Design review of a minibinder against a heterodisulfide reductase subunit A-like protein

A phenylalanine projects from a helix of the target, a bacterial heterodisulfide reductase subunit A-like protein, or possibly one domain of it. The site also takes in a strand bearing a tyrosine and a second helix with acidic side chains.

Target sequence: MEIKVLLCNCKGLCDSFKDSDMNKLPFEVESDLDVKYTVLSPQLCGQGGNAILEEAMKAAKPDSYLLVGACAPKAQEKLFKKLIRATGFNEKHFIPVDIRGTDNAGILDRLRGSVEGVLKQAEAEPSPAT

Starting binder, 88 residues: GLRAYRAMFERAFRNAENFIEELKTSKRETDIRIREESINYKFRAWDLIIDALGRRGSPDARRLARYLRRRADEVKRRFRAAIARALA

Co-folded model of the target and the binder:
Amino acid sequence: MEIKVLLCNCKGLCDSFKDSDMNKLPFEVESDLDVKYTVLSPQLCGQGGNAILEEAMKAAKPDSYLLVGACAPKAQEKLFKKLIRATGFNEKHFIPVDIRGTDNAGILDRLRGSVEGVLKQAEAEPSPAT
Amino acid sequence: GLRAYRAMFERAFRNAENFIEELKTSKRETDIRIREESINYKFRAWDLIIDALGRRGSPDARRLARYLRRRADEVKRRFRAAIARALA
Repeated sequence: MEIKVLLCNCKGLCDSFKDSDMNKLPFEVESDLDVKYTVLSPQLCGQGGNAILEEAMKAAKPDSYLLVGACAPKAQEKLFKKLIRATGFNEKHFIPVDIRGTDNAGILDRLRGSVEGVLKQAEAEPSPAT
Repeated sequence: GLRAYRAMFERAFRNAENFIEELKTSKRETDIRIREESINYKFRAWDLIIDALGRRGSPDARRLARYLRRRADEVKRRFRAAIARALA
């Protein structure tokens, strides 16, 4: 089981990140949480952010989870639905997290809660064939 | 403490190497360029933290900063080599 974290730095599009230090956030996540890697994208919903999401989905093993820290989970589901279908990524392993409107400590709390949820989900799921 | 900084960076280097390893599956030039942009955010953060550590003035902090700089440069070199190989 592995967790990859992708973070959106929606700079210039939203005032929601004015109280956070997005430059330090990937380092803090990797120090606090047991994840495979953390990357920051200026805009996950843009062409470049879609490319990094697509590559992470294509590289996924059956027990891989993508923890995506960006906007509201419902908005993320809409934005990335076609990509999930196109790559064949397991939709249940796409874990959207809203990281807006708080500071780095708040973001870490939300991500930690999601990692704990993934661990419980992974325990409840049948082992993958490979 | 300085031991905690070392441990945090060793995890950061390992995670960056995991990200670099995924370049082997990237086939499109635009995807490779986006991975480069994504990891450069990490490299900038590392540089800032290592520089701050070096300015703390203690001999142990300066020695640690020099060590971390060498390790960070090794990771950056591996990334550049992986990019060159992927674009070939």

The binder lays two helices and their connecting loop across the site, from target F27 past Y37 to E55. All structures and binding outcomes here are computed rather than measured. Each round mutates the running best, initially the starting binder, and is judged against it.

Round 1. If D31A is made, the binder is predicted to bind the target far better. On the binder's second helix, D31 holds a negative charge close to target E55. Alanine still touches E55 and also fits against target A51 and I52, so the gain probably reflects both relief of repulsion and a better nonpolar fit. D31A is carried forward.

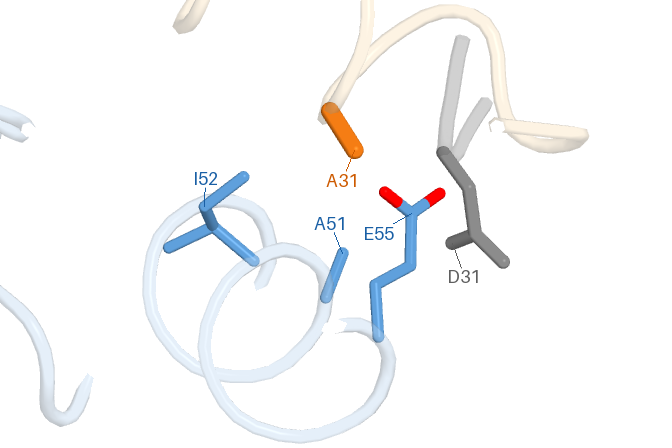
D31A beside target A51, I52 and E55, with the old side chain gray, the new one orange and target residues blue. Only one of the repeated predictions is pictured each time, with dashes for its possible hydrogen bonds; some don't hold up in repeat predictions, and the text doesn't count them.

Round 2. Where R28N is made, predicted affinity is roughly preserved. The binder's loop arginine rests on target A51 and forms a salt bridge with E54, whereas asparagine only grazes A51 and E55. The bridge appears dispensable, and the running best stands.

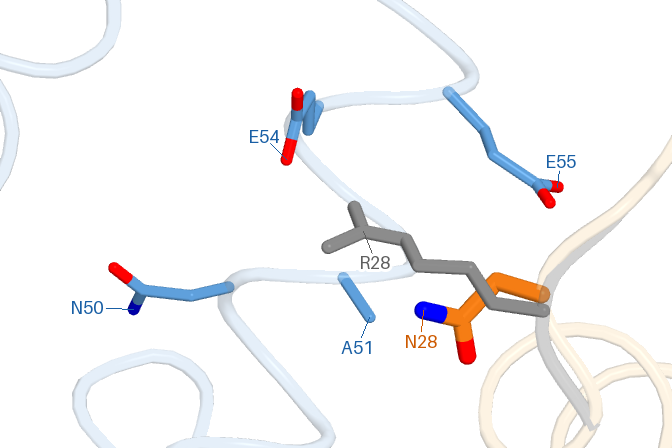
R28N with target N50, A51, E54 and E55.

Round 3. Once N18W is introduced, the binder is expected to bind about as before. N18, on the first helix, hydrogen-bonds to the backbone of target K36. Tryptophan keeps only the packing, but binder N15 gains bonds to the backbone of target V35 and K36, which may compensate. N18 stays.

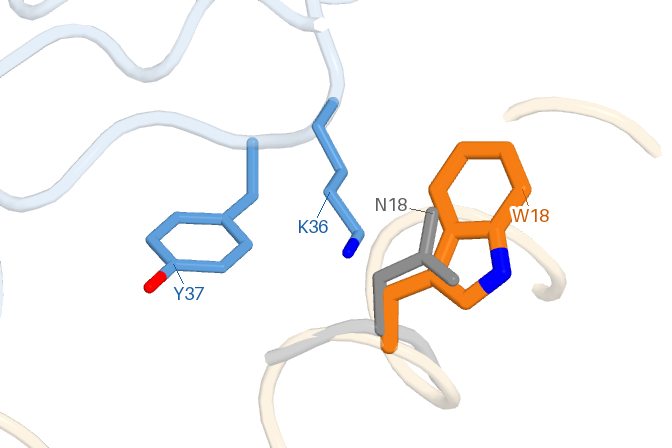
N18W with target K36 and Y37.

Round 4. If E22R is made, the binder is predicted to bind worse. E22, on the first helix, pairs with the charge of target K4 and both hydrogen-bonds to and lies against Y37. Arginine finds no lasting contact, and the binder sits differently, plausibly because a positive side chain is unwelcome near that lysine. E22 is retained.

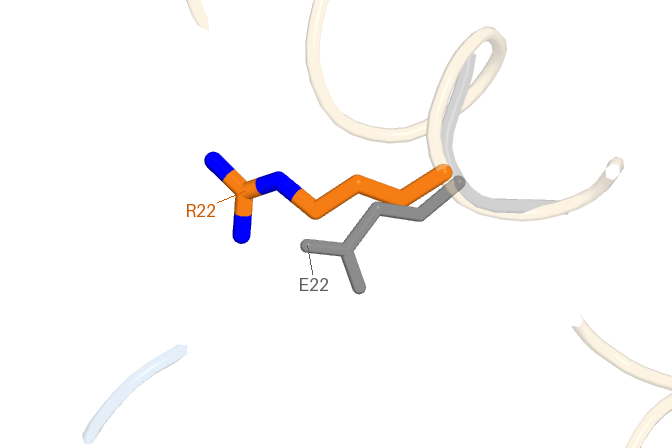
E22R, with the earlier binder laid onto the variant's pose.

Round 5. Where E22F and I34F are made together, predicted affinity falls sharply. Before the change, binder E22 engages target K4 and Y37, while I34 on the second helix nestles against target S41, P42 and G48. The variant cannot be placed reliably. Lost polar bonds and crowding are both possible causes, and neither mutation is kept.

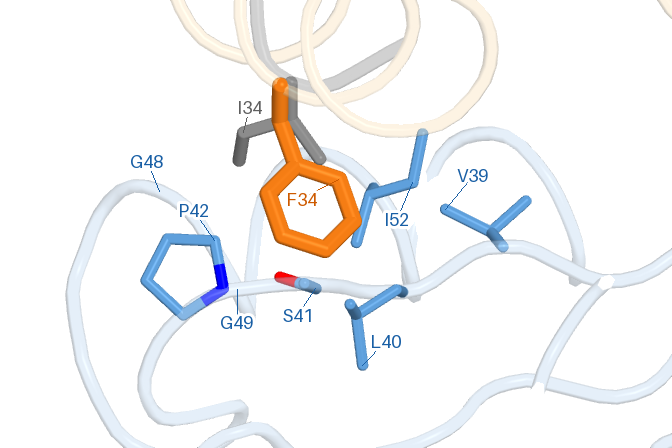
I34F laid onto the earlier pose, among target residues including S41, P42, G48 and I52.

Round 6. With R28K in place, the modelled binder holds the target much as before. Lysine preserves the salt bridge to target E54 but gives up the contact with A51. This loop position again looks tolerant, and arginine remains.

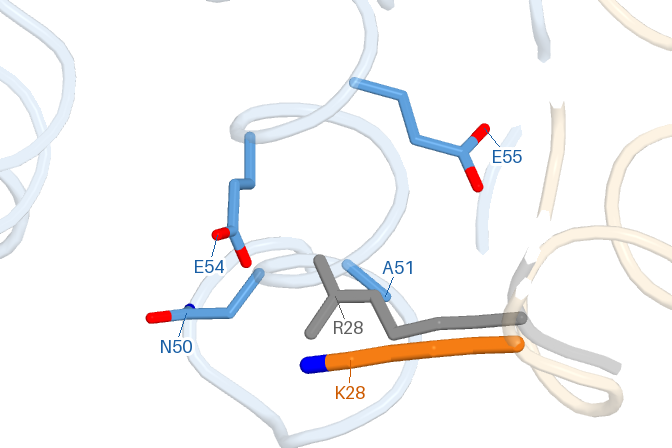
R28K with target N50, A51, E54 and E55.

Round 7. If R11L and I49T are made, binding is expected to be worse. On the first helix, leucine forfeits arginine's salt bridge to target D34 and only brushes E30 and S31. On the second, threonine scarcely reaches target F27, which isoleucine covers. Either loss could be responsible, and the pair is dropped.

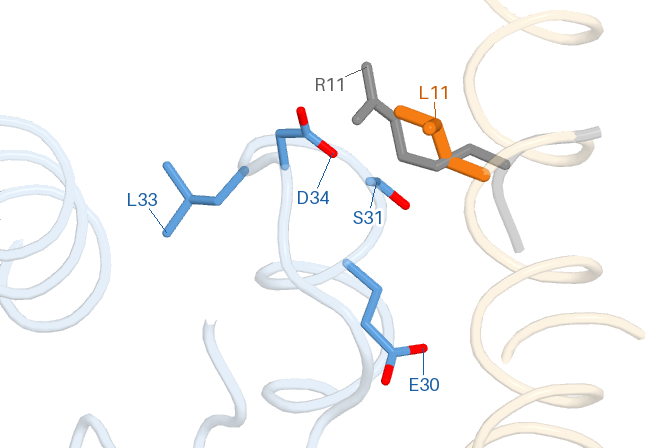
R11L with target E30, S31, L33 and D34.

Round 8. Where R35N is made, computed affinity holds about level. R35, on the second helix, leans on target I52 and forms a salt bridge with E55, while asparagine keeps just a faint touch on I52. New contacts from binder F9 and A12 to target F27 may offset the loss. The running best is unchanged.

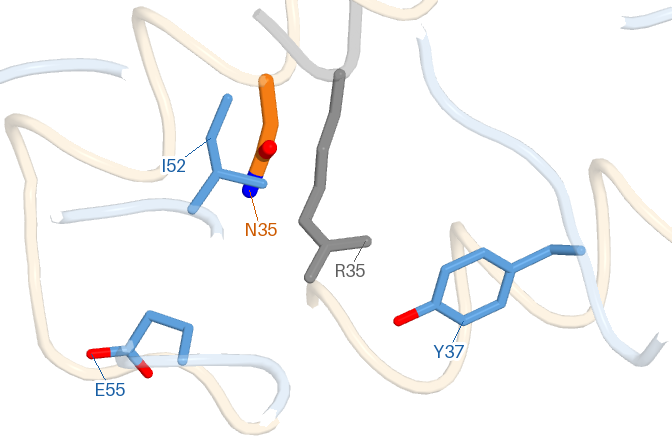
R35N with target Y37, I52 and E55.

Round 9. Once E22R and A45F are introduced, the binder is predicted to bind far more loosely. The mutations remove the acidic partner of target K4 and enlarge a second-helix alanine that sits against target F27. No dependable pose emerges. E22R alone costs less, suggesting that bulk at binder position 45 adds to the harm. Both are discarded.

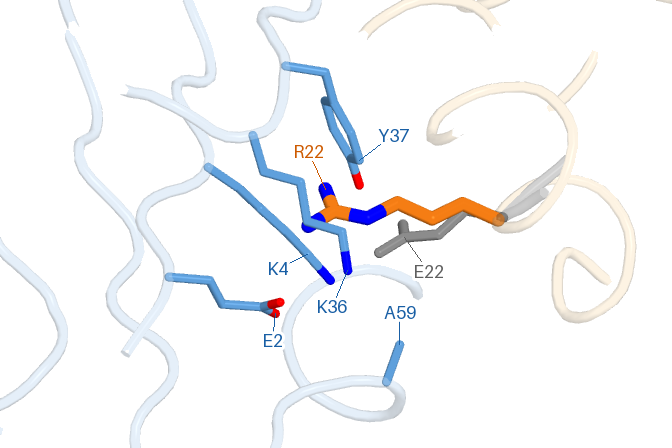
E22R laid onto the earlier pose, with target E2, K4, K36, Y37 and A59.

Round 10. If N18Q is made, the binder is expected to bind about equally well. Like tryptophan, glutamine lies against target K36 without the backbone hydrogen bond, and binder N15 again picks up bonds to that stretch of backbone. The mutation is not kept.

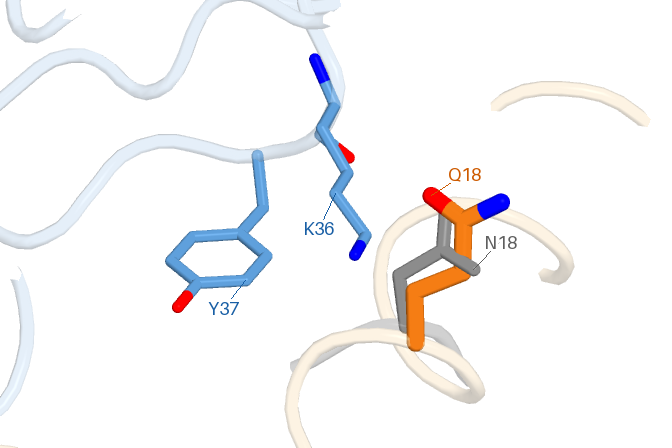
N18Q with target K36 and Y37.

Round 11. Where A12H is made, predicted affinity climbs steeply. Alanine on the first helix hardly reaches target F27. Histidine lies against F27 and E30 and hydrogen-bonds to S31, while binder N15 gains bonds to target E30 and the V35 backbone. A ring with polar nitrogens seems well suited to this partly aromatic, partly polar patch. A12H joins D31A in the running best.

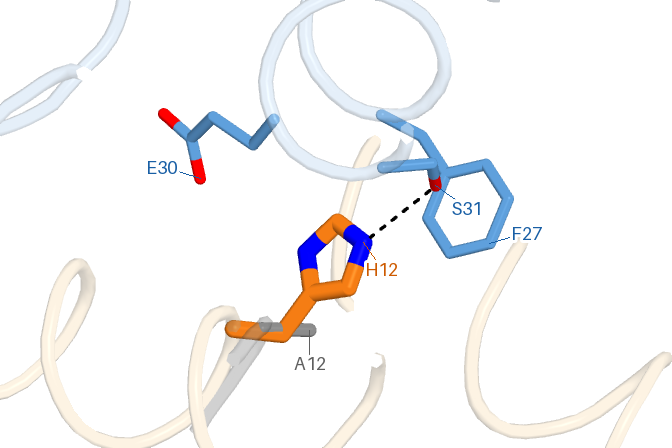
A12H with target F27, E30 and S31.

Round 12. Once R28N is placed on this new background, modelled binding is much the same. Asparagine keeps the contact with target A51 and loses the salt bridge to E54, further evidence that the bridge adds little. R28 stays.

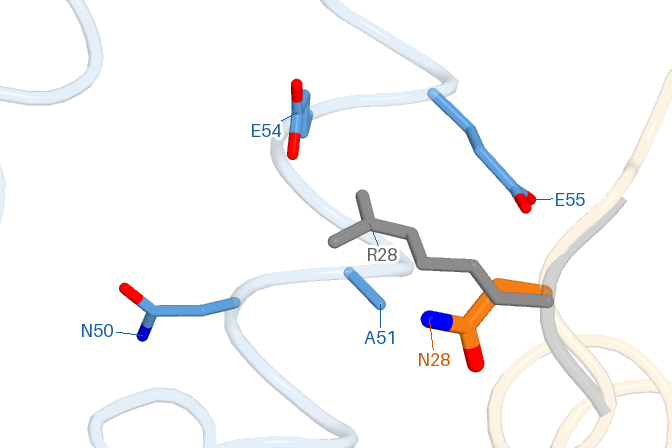
R28N beside target N50, A51, E54 and E55.

Round 13. If R35T is made, the binder is predicted to bind worse. Threonine touches target V39 in place of I52 and E55, and binder N15 loses its bond to target E30. The missing salt bridge is an incomplete explanation, since R35N sheds it harmlessly on the earlier background. Threonine's branched side chain may sit poorly in the helix. R35 is retained.

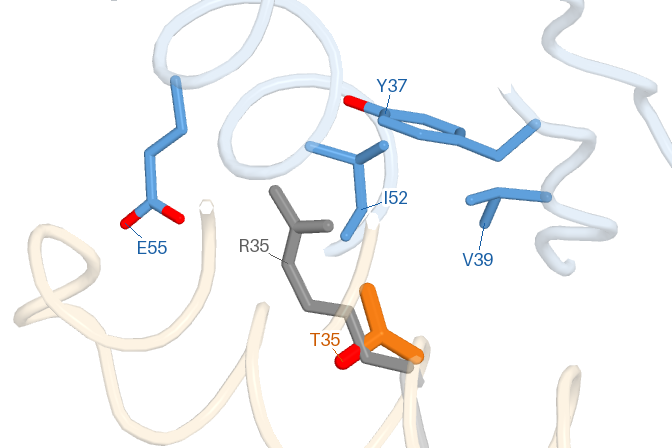
R35T with target Y37, V39, I52 and E55.

Round 14. Where S38K is made, computed affinity drops steeply. S38, on the second helix, fits against target V39 and L40 and hydrogen-bonds to the L40 backbone. Lysine keeps only a contact with L40 and is probably too long for so close an approach to the strand. It is set aside.

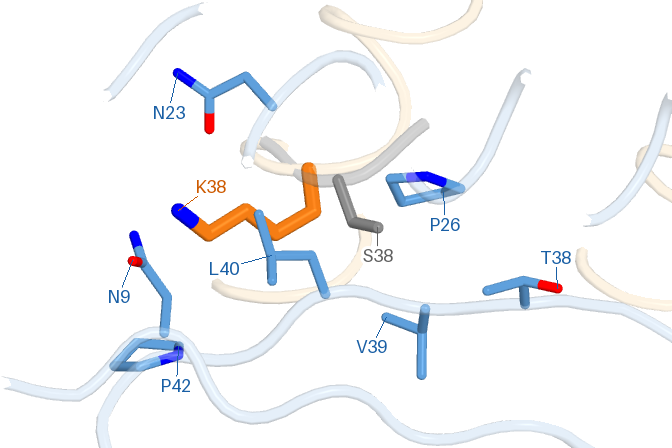
S38K among target residues including P26, T38, V39 and L40.

Round 15. With S38I in place, the binder is expected to bind more loosely. Isoleucine touches target V39, S41 and P42 but cannot bond to the L40 backbone, and binder A31 and I34 lose their respective contacts with target A51 and S41. Both replacements suggest that serine's small size and hydroxyl matter, and it remains.

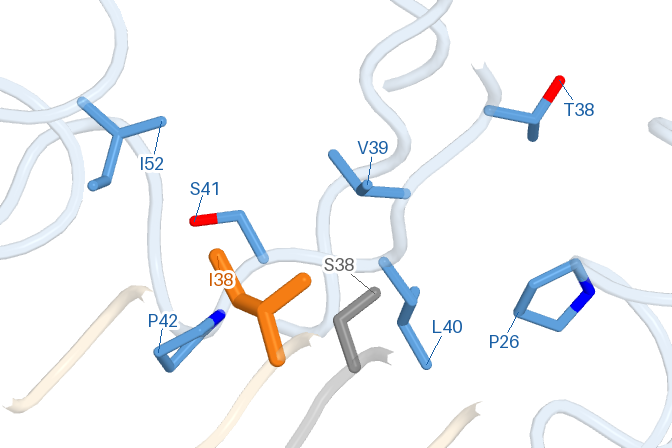
S38I among target residues including V39, L40, S41 and P42.

Round 16. If F19V and I49S are made, the binder is predicted to bind better. On the first helix, valine keeps phenylalanine's contact with target Y37 but not V39, while serine on the second all but lets go of target F27. The backbones of binder K27 and R28 gain hydrogen bonds to target E55, as binder R35 loses its bridge to it. A subtle reseating may explain the gain, but neither mutation can be credited alone. Both are kept.

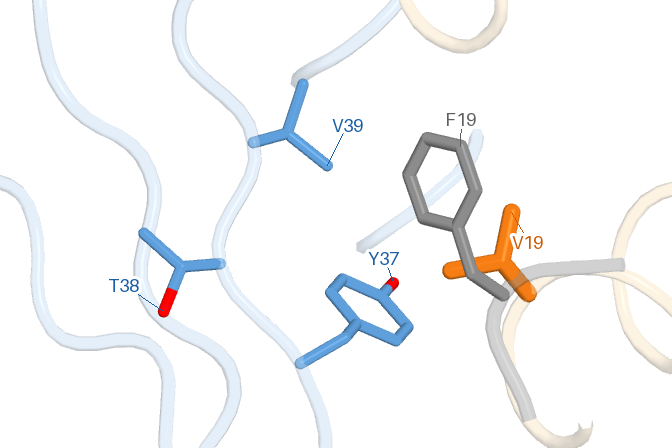
F19V with target Y37, T38 and V39.

The best design overall carries A12H, F19V, D31A and I49S. Its interface is modelled with confidence, and it is predicted to bind far better than the start.

Final sequence: GLRAYRAMFERHFRNAENVIEELKTSKRETAIRIREESINYKFRAWDLSIDALGRRGSPDARRLARYLRRRADEVKRRFRAAIARALA

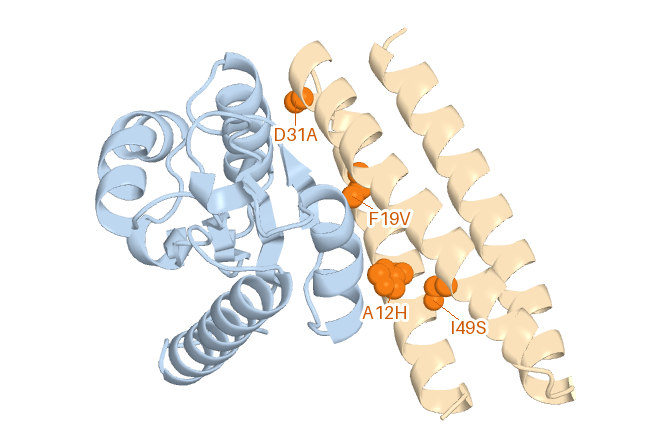
The final complex, with the target pale blue, the binder pale orange and side chains that differ from the start as orange spheres.

Against this target, the predictions favor a small, uncharged residue at binder position 31, facing target A51, I52 and E55, and a histidine at 12 to span target F27, E30 and S31. They favor keeping glutamate at 22 for target K4 and Y37, and serine at 38 for the target L40 backbone. Valine at 19 and serine at 49 are supported only as a pair, while positions 18 and 28 tolerate the replacements tried.

The predictions argue against an acid at binder position 31, arginine at 22, threonine at 35 and larger side chains at 38. Phenylalanine at 34 or 45 and removal of the arginine at 11 also warrant caution, though that evidence comes only from paired mutations.